# Shaping a minibinder against peptidyl-tRNA hydrolase

The target is a peptidyl-tRNA hydrolase from Sauria, possibly a single domain of the full protein.

Target sequence: MEADEALLSPLRELGVPEAAARRALALTGNVSAEAAAQLYFGSLETQEQLDGGGCYKMVFVVNTELAMGVGKIAAQVGHAAVGLYQLIQEKSTGRKMICQWDEYGAKKVVVQGSNTAHLMDLQALALSLELPTYLVQDAGRTQVLAGSYTVLAIIGEEEIVNQVTGKLRLLN

The starting minibinder has 66 residues: SESSYDEEYFVVVNIGGNEFRIYTSSKRMAKKLARELRRKLGLSDKDVRAFVRRPNGEEEVLPVPN

The two are predicted to dock like this:
């Protein structure tokens, strides 16, 4: 059964390619443009899941043992984000990752870490999963213990990053 | 009649005098779809909105970054 222009026109306005619109209408019985749109966008979502994660995030693990004030936390997270962003652009795989991350809204999540040793353990785990990381040390003349790390930044596919940080509580 | 607490996620698109409600599997996917439709079609945040429907039937607009 040939597709009706009254159904095709709305799908075209949604940006559905002509061939895909005709197929979606046929597969949904030519009952409505909305049913066809649902099928089409649902199939795109399914294909993204099969292609192995279209969703990326950047996670910042803050060392809560240091008891940093909110302004210092904000500055250290900013430092970690810039450091990680610059570091991973040195390789083509990192540039592709940044592109994907930005396409999905550049998701950023801040979570609690216990202390320097915890941050180092999380970094080692992230590296073992081939996730890029950036670990910030406040090297200024501060009251922070020597060798202390303030923030660990990690970026990657959400499911993989969750293996490293998914159990950690949000900082608020 | 079953006790279901599942949330539903969808995008409402207003274009060409038509309104489409397109369901997705997650908040993330609804936000992604809304952002892509705004970008591809040149539509505003008034024309394309992402929602969650709570188990009690209430619908809430999800923030969608540009």
């Amino acid at each position: 059964m040939e597709a009706d222009e009254a159904l095709l026109s709305p799908l075209r306005e949604l940006g559905v390619p002509e061939a895909a619109a005709r197929r979606a209408l046929a597969l949904t019985g030519n009952v409505s443009a909305e049913a066809a749109a649902q099928l089409y966008f649902g199939s795109l979502e399914t294909q993204e899941q099969l292609d192995g994660g279209g969703c990326y995030k950047m996670v910042f693990v803050v060392n809560t043992e240091l008891a940093m004030g909110v302004g210092k936390i904000a500055a250290q997270v900013g430092h970690a984000a810039v450091g990680l962003y610059q570091l991973i652009q040195e390789k083509s795989t990192g540039r592709k990752m940044i592109c994907q991350w930005d396409e999905y809204g550049a998701k950023k999540v801040v979570v609690q870490g216990s202390n320097t040793a915890h941050l180092m353990d999380l970094q080692a785990l992230a590296l073992s999963l081939e996730l890029p990381t950036y670990l910030v040390q406040d090297a200024g003349r501060t009251q922070v213990l020597a060798g202390s790390y303030t923030v660990l930044a990690i970026i990657g596919e959400e499911e993989i990053v969750n293996q490293v940080t998914g159990k950690l509580r949000l900082l608020n | 009649s079953e006790s279901s607490y599942d949330e539903e996620y969808f995008v409402v698109v207003n274009i060409g005098g038509n309104e489409f409600r397109i369901y997705t599997s997650s908040k993330r996917m609804a936000k992604k779809l809304a952002r892509e439709l705004r970008r591809k079609l040149g539509l505003s945040d008034k024309d394309v909105r992402a929602f969650v429907r709570r188990p009690n039937g209430e619908e809430e607009v999800l923030p969608v970054p540009n």

The site is mostly helical. The target's P10, L14, A33, A37 and F41 offer nonpolar surface, flanked by its polar E13, E34, Q38, E45 and E48. The binder meets them with two strands, a loop and a helix. All structures and binding effects here come from computation, not measurement.

Each trial mutates the current lead, the best design so far. Residues belong to the binder unless identified as the target's.

## Trial 1: R28Y

Is R28Y predicted to give a stronger binder, a weaker binder or no change? Essentially no change. R28, in the helix, has no consistent partner. Tyrosine rests against target Y104, but the added contact brings no clear benefit, and the starting design remains the current lead.

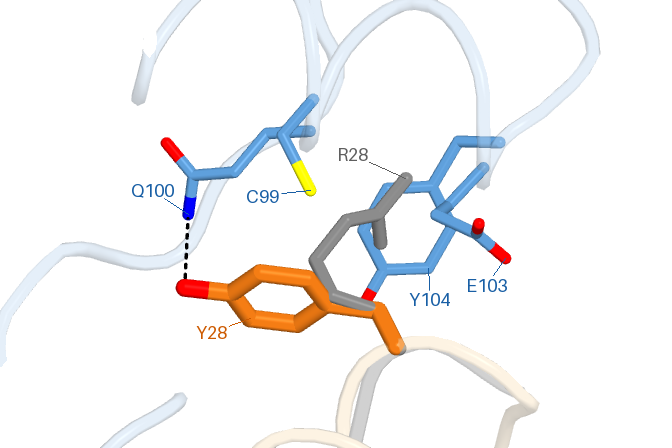
R28Y near target E103 and Y104, with the old side chain gray, the new one orange and target residues blue. Only one of the repeated predictions is pictured each time, with dashes for its possible hydrogen bonds; the description keeps to bonds found in a majority of the models.

## Trial 2: F20V

Does F20V reduce predicted affinity? Yes, it seems to. F20, on the second strand, lies across target P10, L14, A33, E34 and A37. With valine, no reliable binding arrangement emerges. Valine is hydrophobic too, but probably too small to span this patch.

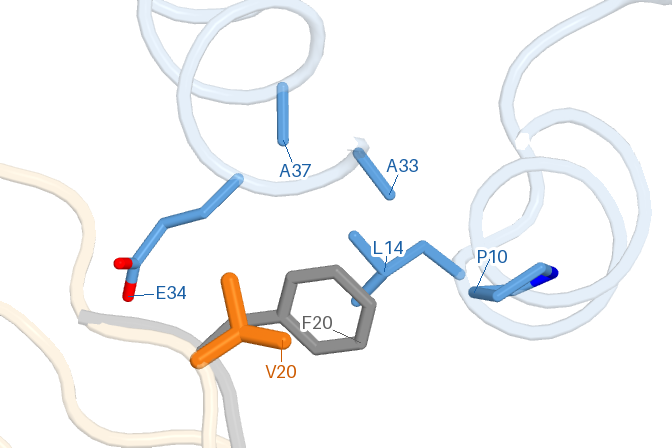
F20V beside target P10, L14, A33, E34 and A37.

## Trial 3: M29F

Which direction does predicted binding move with M29F? Upward. In the helix, M29 contacts only target E45, while phenylalanine reaches target L44, E45 and E48. A broad ring plausibly covers the leucine and the glutamates' carbon stems better. S26 also gains hydrogen bonds to target E45 and R28 a salt bridge to target E48, though N18 leaves target P10. This variant becomes the current lead.

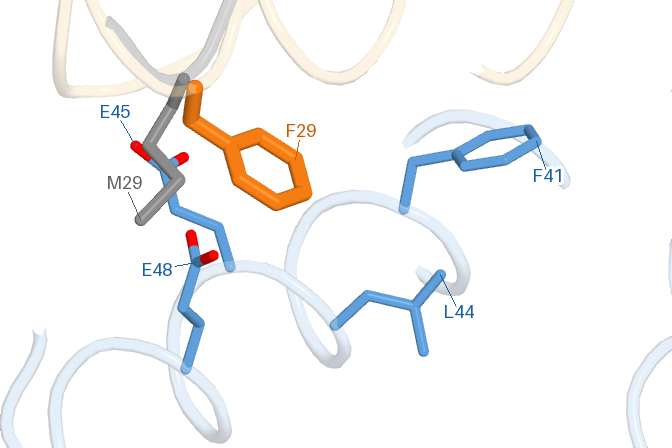
M29F among target F41, L44, E45 and E48.

## Trial 4: F20N

Should F20N be avoided? Yes, predicted binding drops sharply. F20 covers target P10, L14, A33 and E34, and with asparagine the binder cannot be placed with confidence. Being both small and polar, asparagine probably suits this largely nonpolar patch even less than valine.

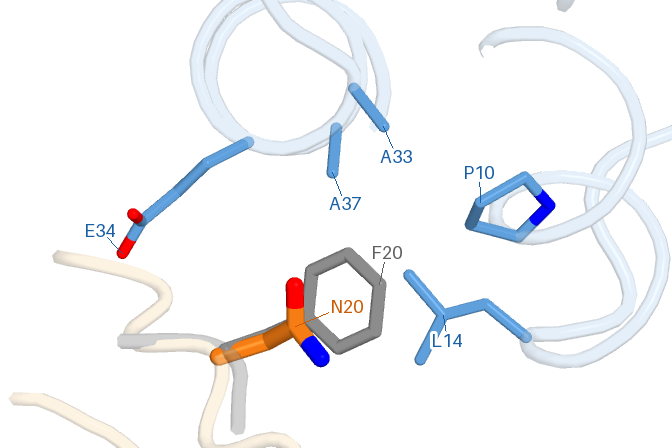
F20N beside target P10, L14, A33, E34 and A37.

## Trial 5: R21S

Where does R21S belong: stronger, weaker or unchanged? Weaker, by prediction. This strand position hydrogen-bonds to target E34 through its backbone, and serine keeps that bond. Farther along, T24 gains a hydrogen bond to target E45, but S25 loses its bonds to target E45 and Q49. Those losses, or the removal of positive charge near an acidic surface, may explain the decline.

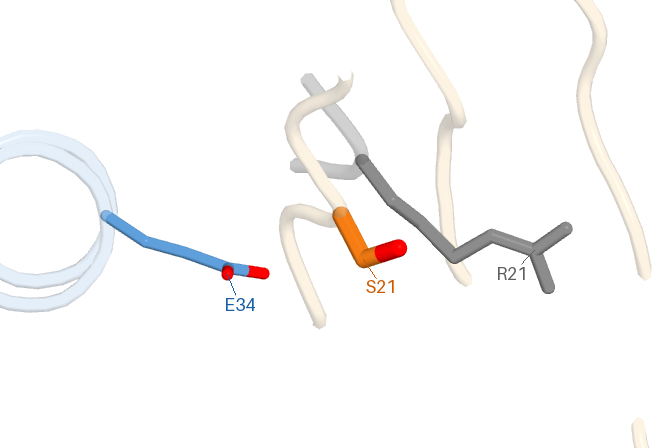
R21S next to target E34.

## Trial 6: V13M+R28I+F29R

Does V13M+R28I+F29R lower the modelled affinity? Yes, it appears to fall steeply. In the current lead, V13 on the first strand touches target L14, R28 engages target E48 and Y104, and F29 covers target L44, E45 and E48. The variant has no dependable placement. Losing the ring and the salt bridge could both matter, but the three effects cannot be separated.

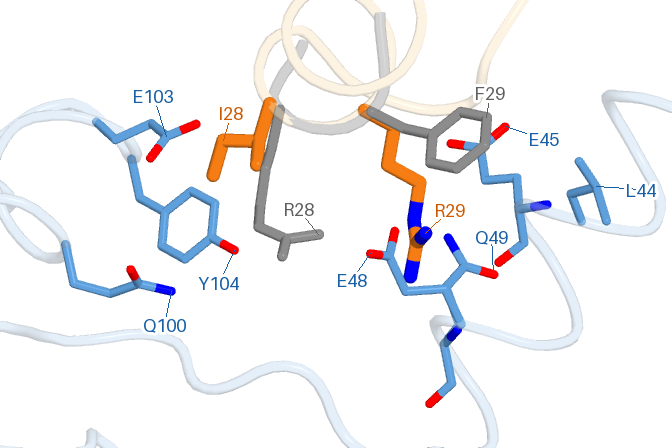
R28I and F29R near target L44, E45, E48 and Y104.

## Trial 7: K31A+L33F+L41Y

Which way does K31A+L33F+L41Y take predicted binding? Far downward. All three positions are in the helix: K31 grazes target E103, L33 meets target F41, and L41 meets target L14. After the change, the arrangement of the complex is uncertain. Two aromatic rings may crowd spaces that fit leucine, though no single mutation can be blamed.

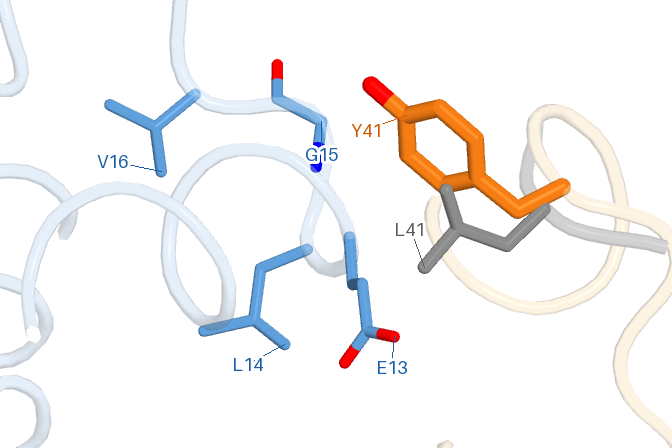
L41Y near target E13, L14, G15 and V16.

## Trial 8: K40H

Is K40H one to avoid? Yes, computed binding drops. K40, late in the helix, only brushes target G15, and histidine makes no lasting contact. So small a difference does not explain the result.

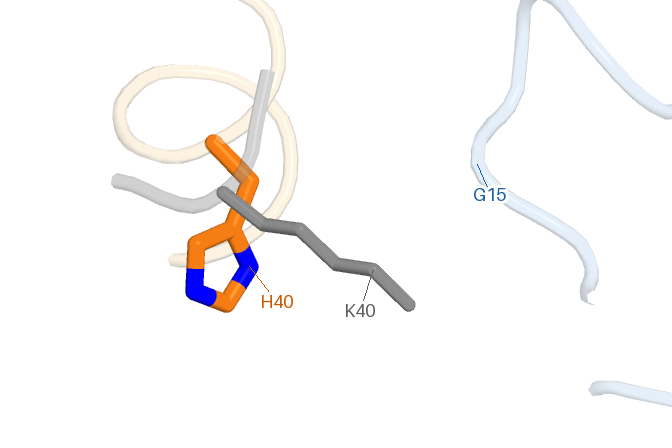
K40H near target G15.

## Trial 9: L41F

Does L41F sort as stronger, weaker or no change? Much weaker, according to the prediction. Phenylalanine keeps the leucine's contact with target L14 and adds target G15. Elsewhere, N18 gains target P10 and E13, and F20 gains target A37, but I15 leaves target E13 and S25 loses its hydrogen bonds to target E45. The bulkier ring may shift the binder, making the added contacts a poor trade.

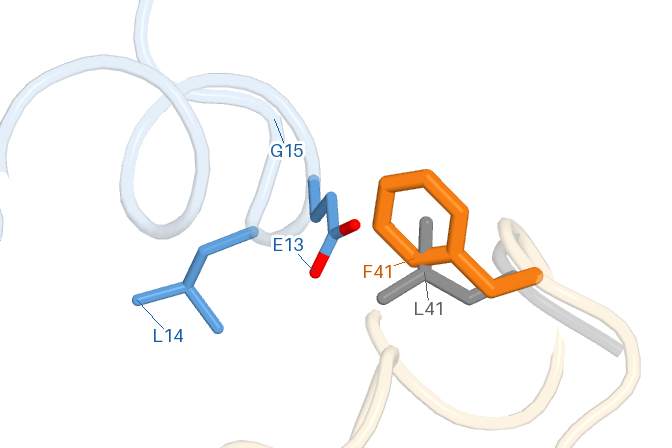
L41F beside target E13, L14 and G15.

## Trial 10: T24F

Does T24F cost the binder predicted affinity? No, affinity seems to increase. T24, on the second strand, scarcely reaches target E45, whereas phenylalanine settles against target F41 and E45. The ring likely buries nonpolar surface that threonine leaves open. I22 also gains contact with target Q38, while S26 gives up one hydrogen bond to target E45. The current lead now carries M29F+T24F.

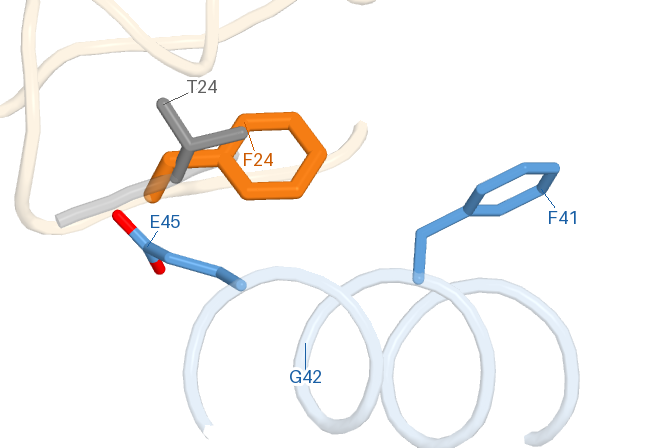
T24F beside target F41, G42 and E45.

## Trial 11: S3R+R28Y+L33R

Where does modelled binding go with S3R+R28Y+L33R? Sharply downward. Position 3, in a loop, has no stable contact before or after. Y28 loses the arginine's contacts with target E48 and Y104. The binder sits differently, with R33 meeting target M120 and Q123 where L33 had met target F41. A charge in that hydrophobic contact is a plausible cause, but is not tested alone.

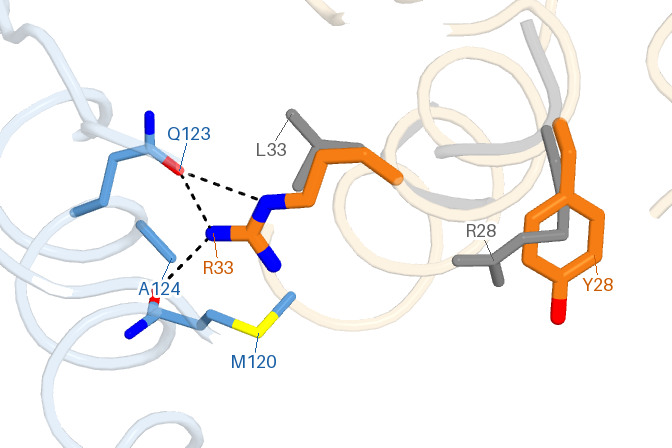
L33R and R28Y, with target M120, Q123 and A124.

## Trial 12: K32E

Should a designer avoid K32E? Yes, predicted binding falls heavily. K32, in the helix, forms a salt bridge with target E48, and the glutamate variant finds no convincing fit. Reversing the charge probably turns attraction into repulsion.

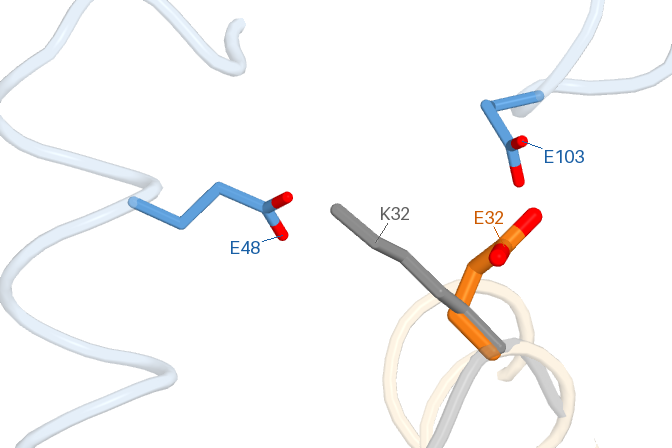
K32E near target E48 and E103.

## Trial 13: I15Q+R28W+K32N

Which bin fits I15Q+R28W+K32N: stronger, weaker or unchanged? The prediction is a much weaker binder. On the first strand, I15's contact with target E13 gives way to glutamine's faint touch on target E13 and L14. W28 lies against target E48 and E103, and N32 has no regular partner. I22 gains target A37, while L37 leaves target F41. Both salt bridges to target E48 disappear, which may contribute to the drop.

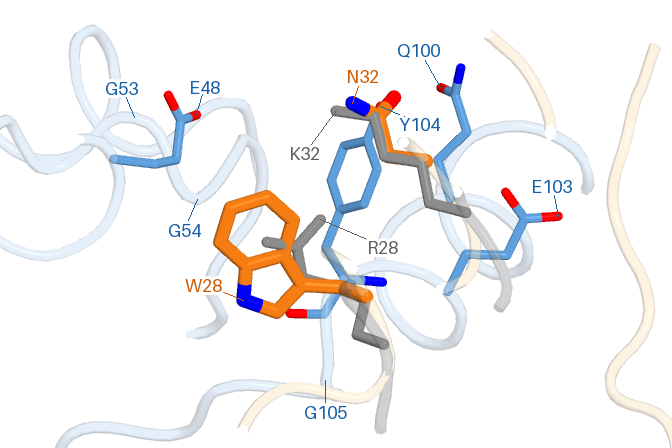
R28W and K32N near target E48, E103 and Y104.

## Trial 14: I15V+N18H+I22L

Does I15V+N18H+I22L reduce computed affinity? No, it seems to rise. Among these strand positions, V15 keeps target E13 and adds target L14. H18 rests on target P10, which asparagine only skims. L22 adds target A37 to the isoleucine's contacts with target Q38 and F41. F20 also regains target A37, though L37 leaves target F41. The strands appear to fit the nonpolar surface more closely, with credit going to the set as a whole. All three mutations join the current lead.

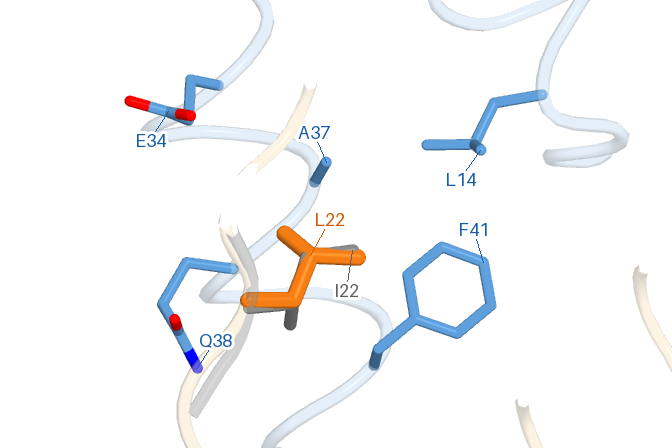
I22L among target L14, E34, A37, Q38 and F41.

## Trial 15: F24N+R28H+K32M

Which direction does F24N+R28H+K32M move predicted binding? Downward. N24 hydrogen-bonds to target E45 but gives up the ring's contact with target F41. H28 keeps target Y104 and loses target E103, while M32 cannot form the salt bridge to target E48. Neighbors rearrange too: F29 trades target L44 for Q49, and L37 returns to target F41. The lost ring and charge are likely contributors, in unknown shares.

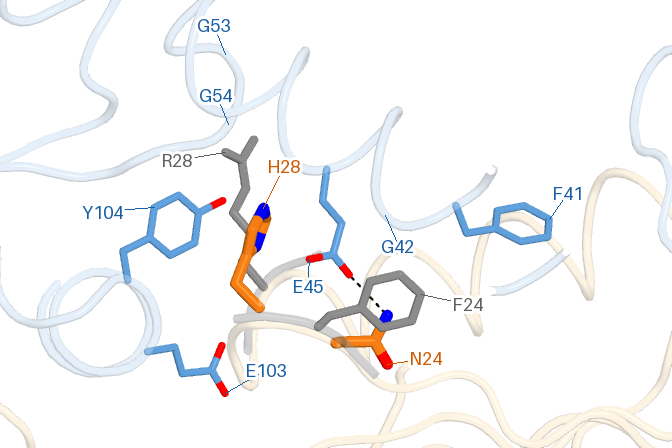
R28H and F24N near target F41, E45, E103 and Y104.

## Trial 16: R28Y

Should R28Y be avoided in the current lead? Not necessarily; it is predicted to be about neutral. R28 now contacts and hydrogen-bonds to target E103 and Y104. Tyrosine keeps a backbone hydrogen bond and contact with target E103, and exchanges target Y104 for C99. As in trial 1, either side chain seems acceptable, and arginine stays.

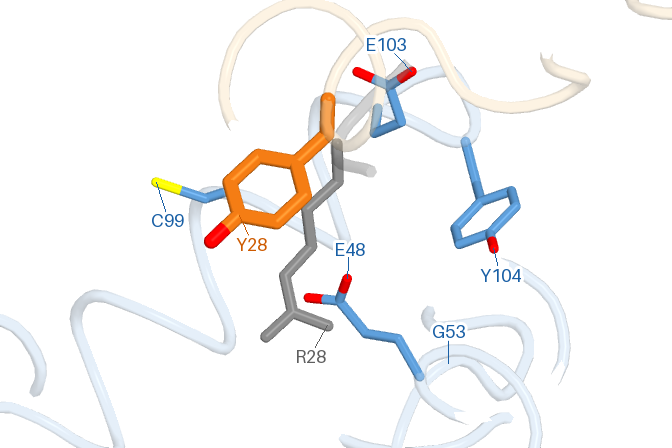
R28Y near target C99, E103 and Y104.

## What this target wants from a binder

The best design comes from trial 14 and carries I15V+N18H+I22L+T24F+M29F. It is predicted to bind far better than the starting design, with a confidently modelled interface.

Final sequence: SESSYDEEYFVVVNVGGHEFRLYFSSKRFAKKLARELRRKLGLSDKDVRAFVRRPNGEEEVLPVPN

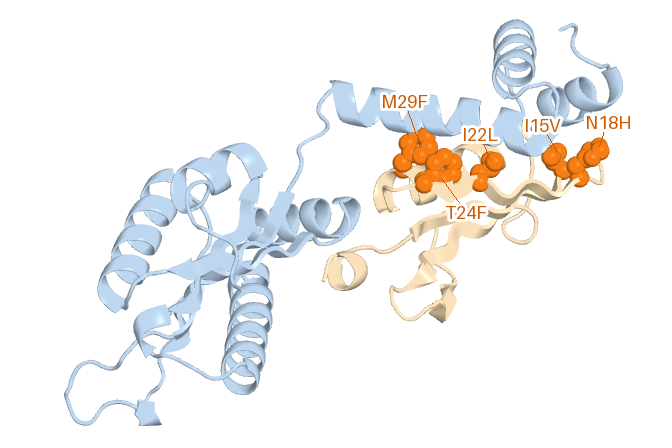
The final complex, with the target pale blue, the binder pale orange and side chains that differ from the start as orange spheres.

The predictions favor phenylalanine at three binder positions: 20 over the patch around target P10, L14 and A37, 24 against target F41 and E45, and 29 against target L44 and E45. Aliphatic V13, V15, L22, L33 and L41 fill in around target L14 and F41, while H18 covers target P10. Of these supporting positions, only 41 is tested alone, and there leucine is strongly preferred to phenylalanine.

At the polar edges, the predictions favor a positive K32 facing target E48 and keeping R21 and K40. The final model also has backbone hydrogen bonds from R21 and Y23 to target E34 and Q38, hydrogen bonds from S25 and S26 to target E45, and a salt bridge from K27 to target D102. Position 28 tolerates arginine or tyrosine.

The predictions argue against a small or polar side chain at 20, a negative charge at 32, an aromatic ring at 41, and changes that pull S25 away from target E45.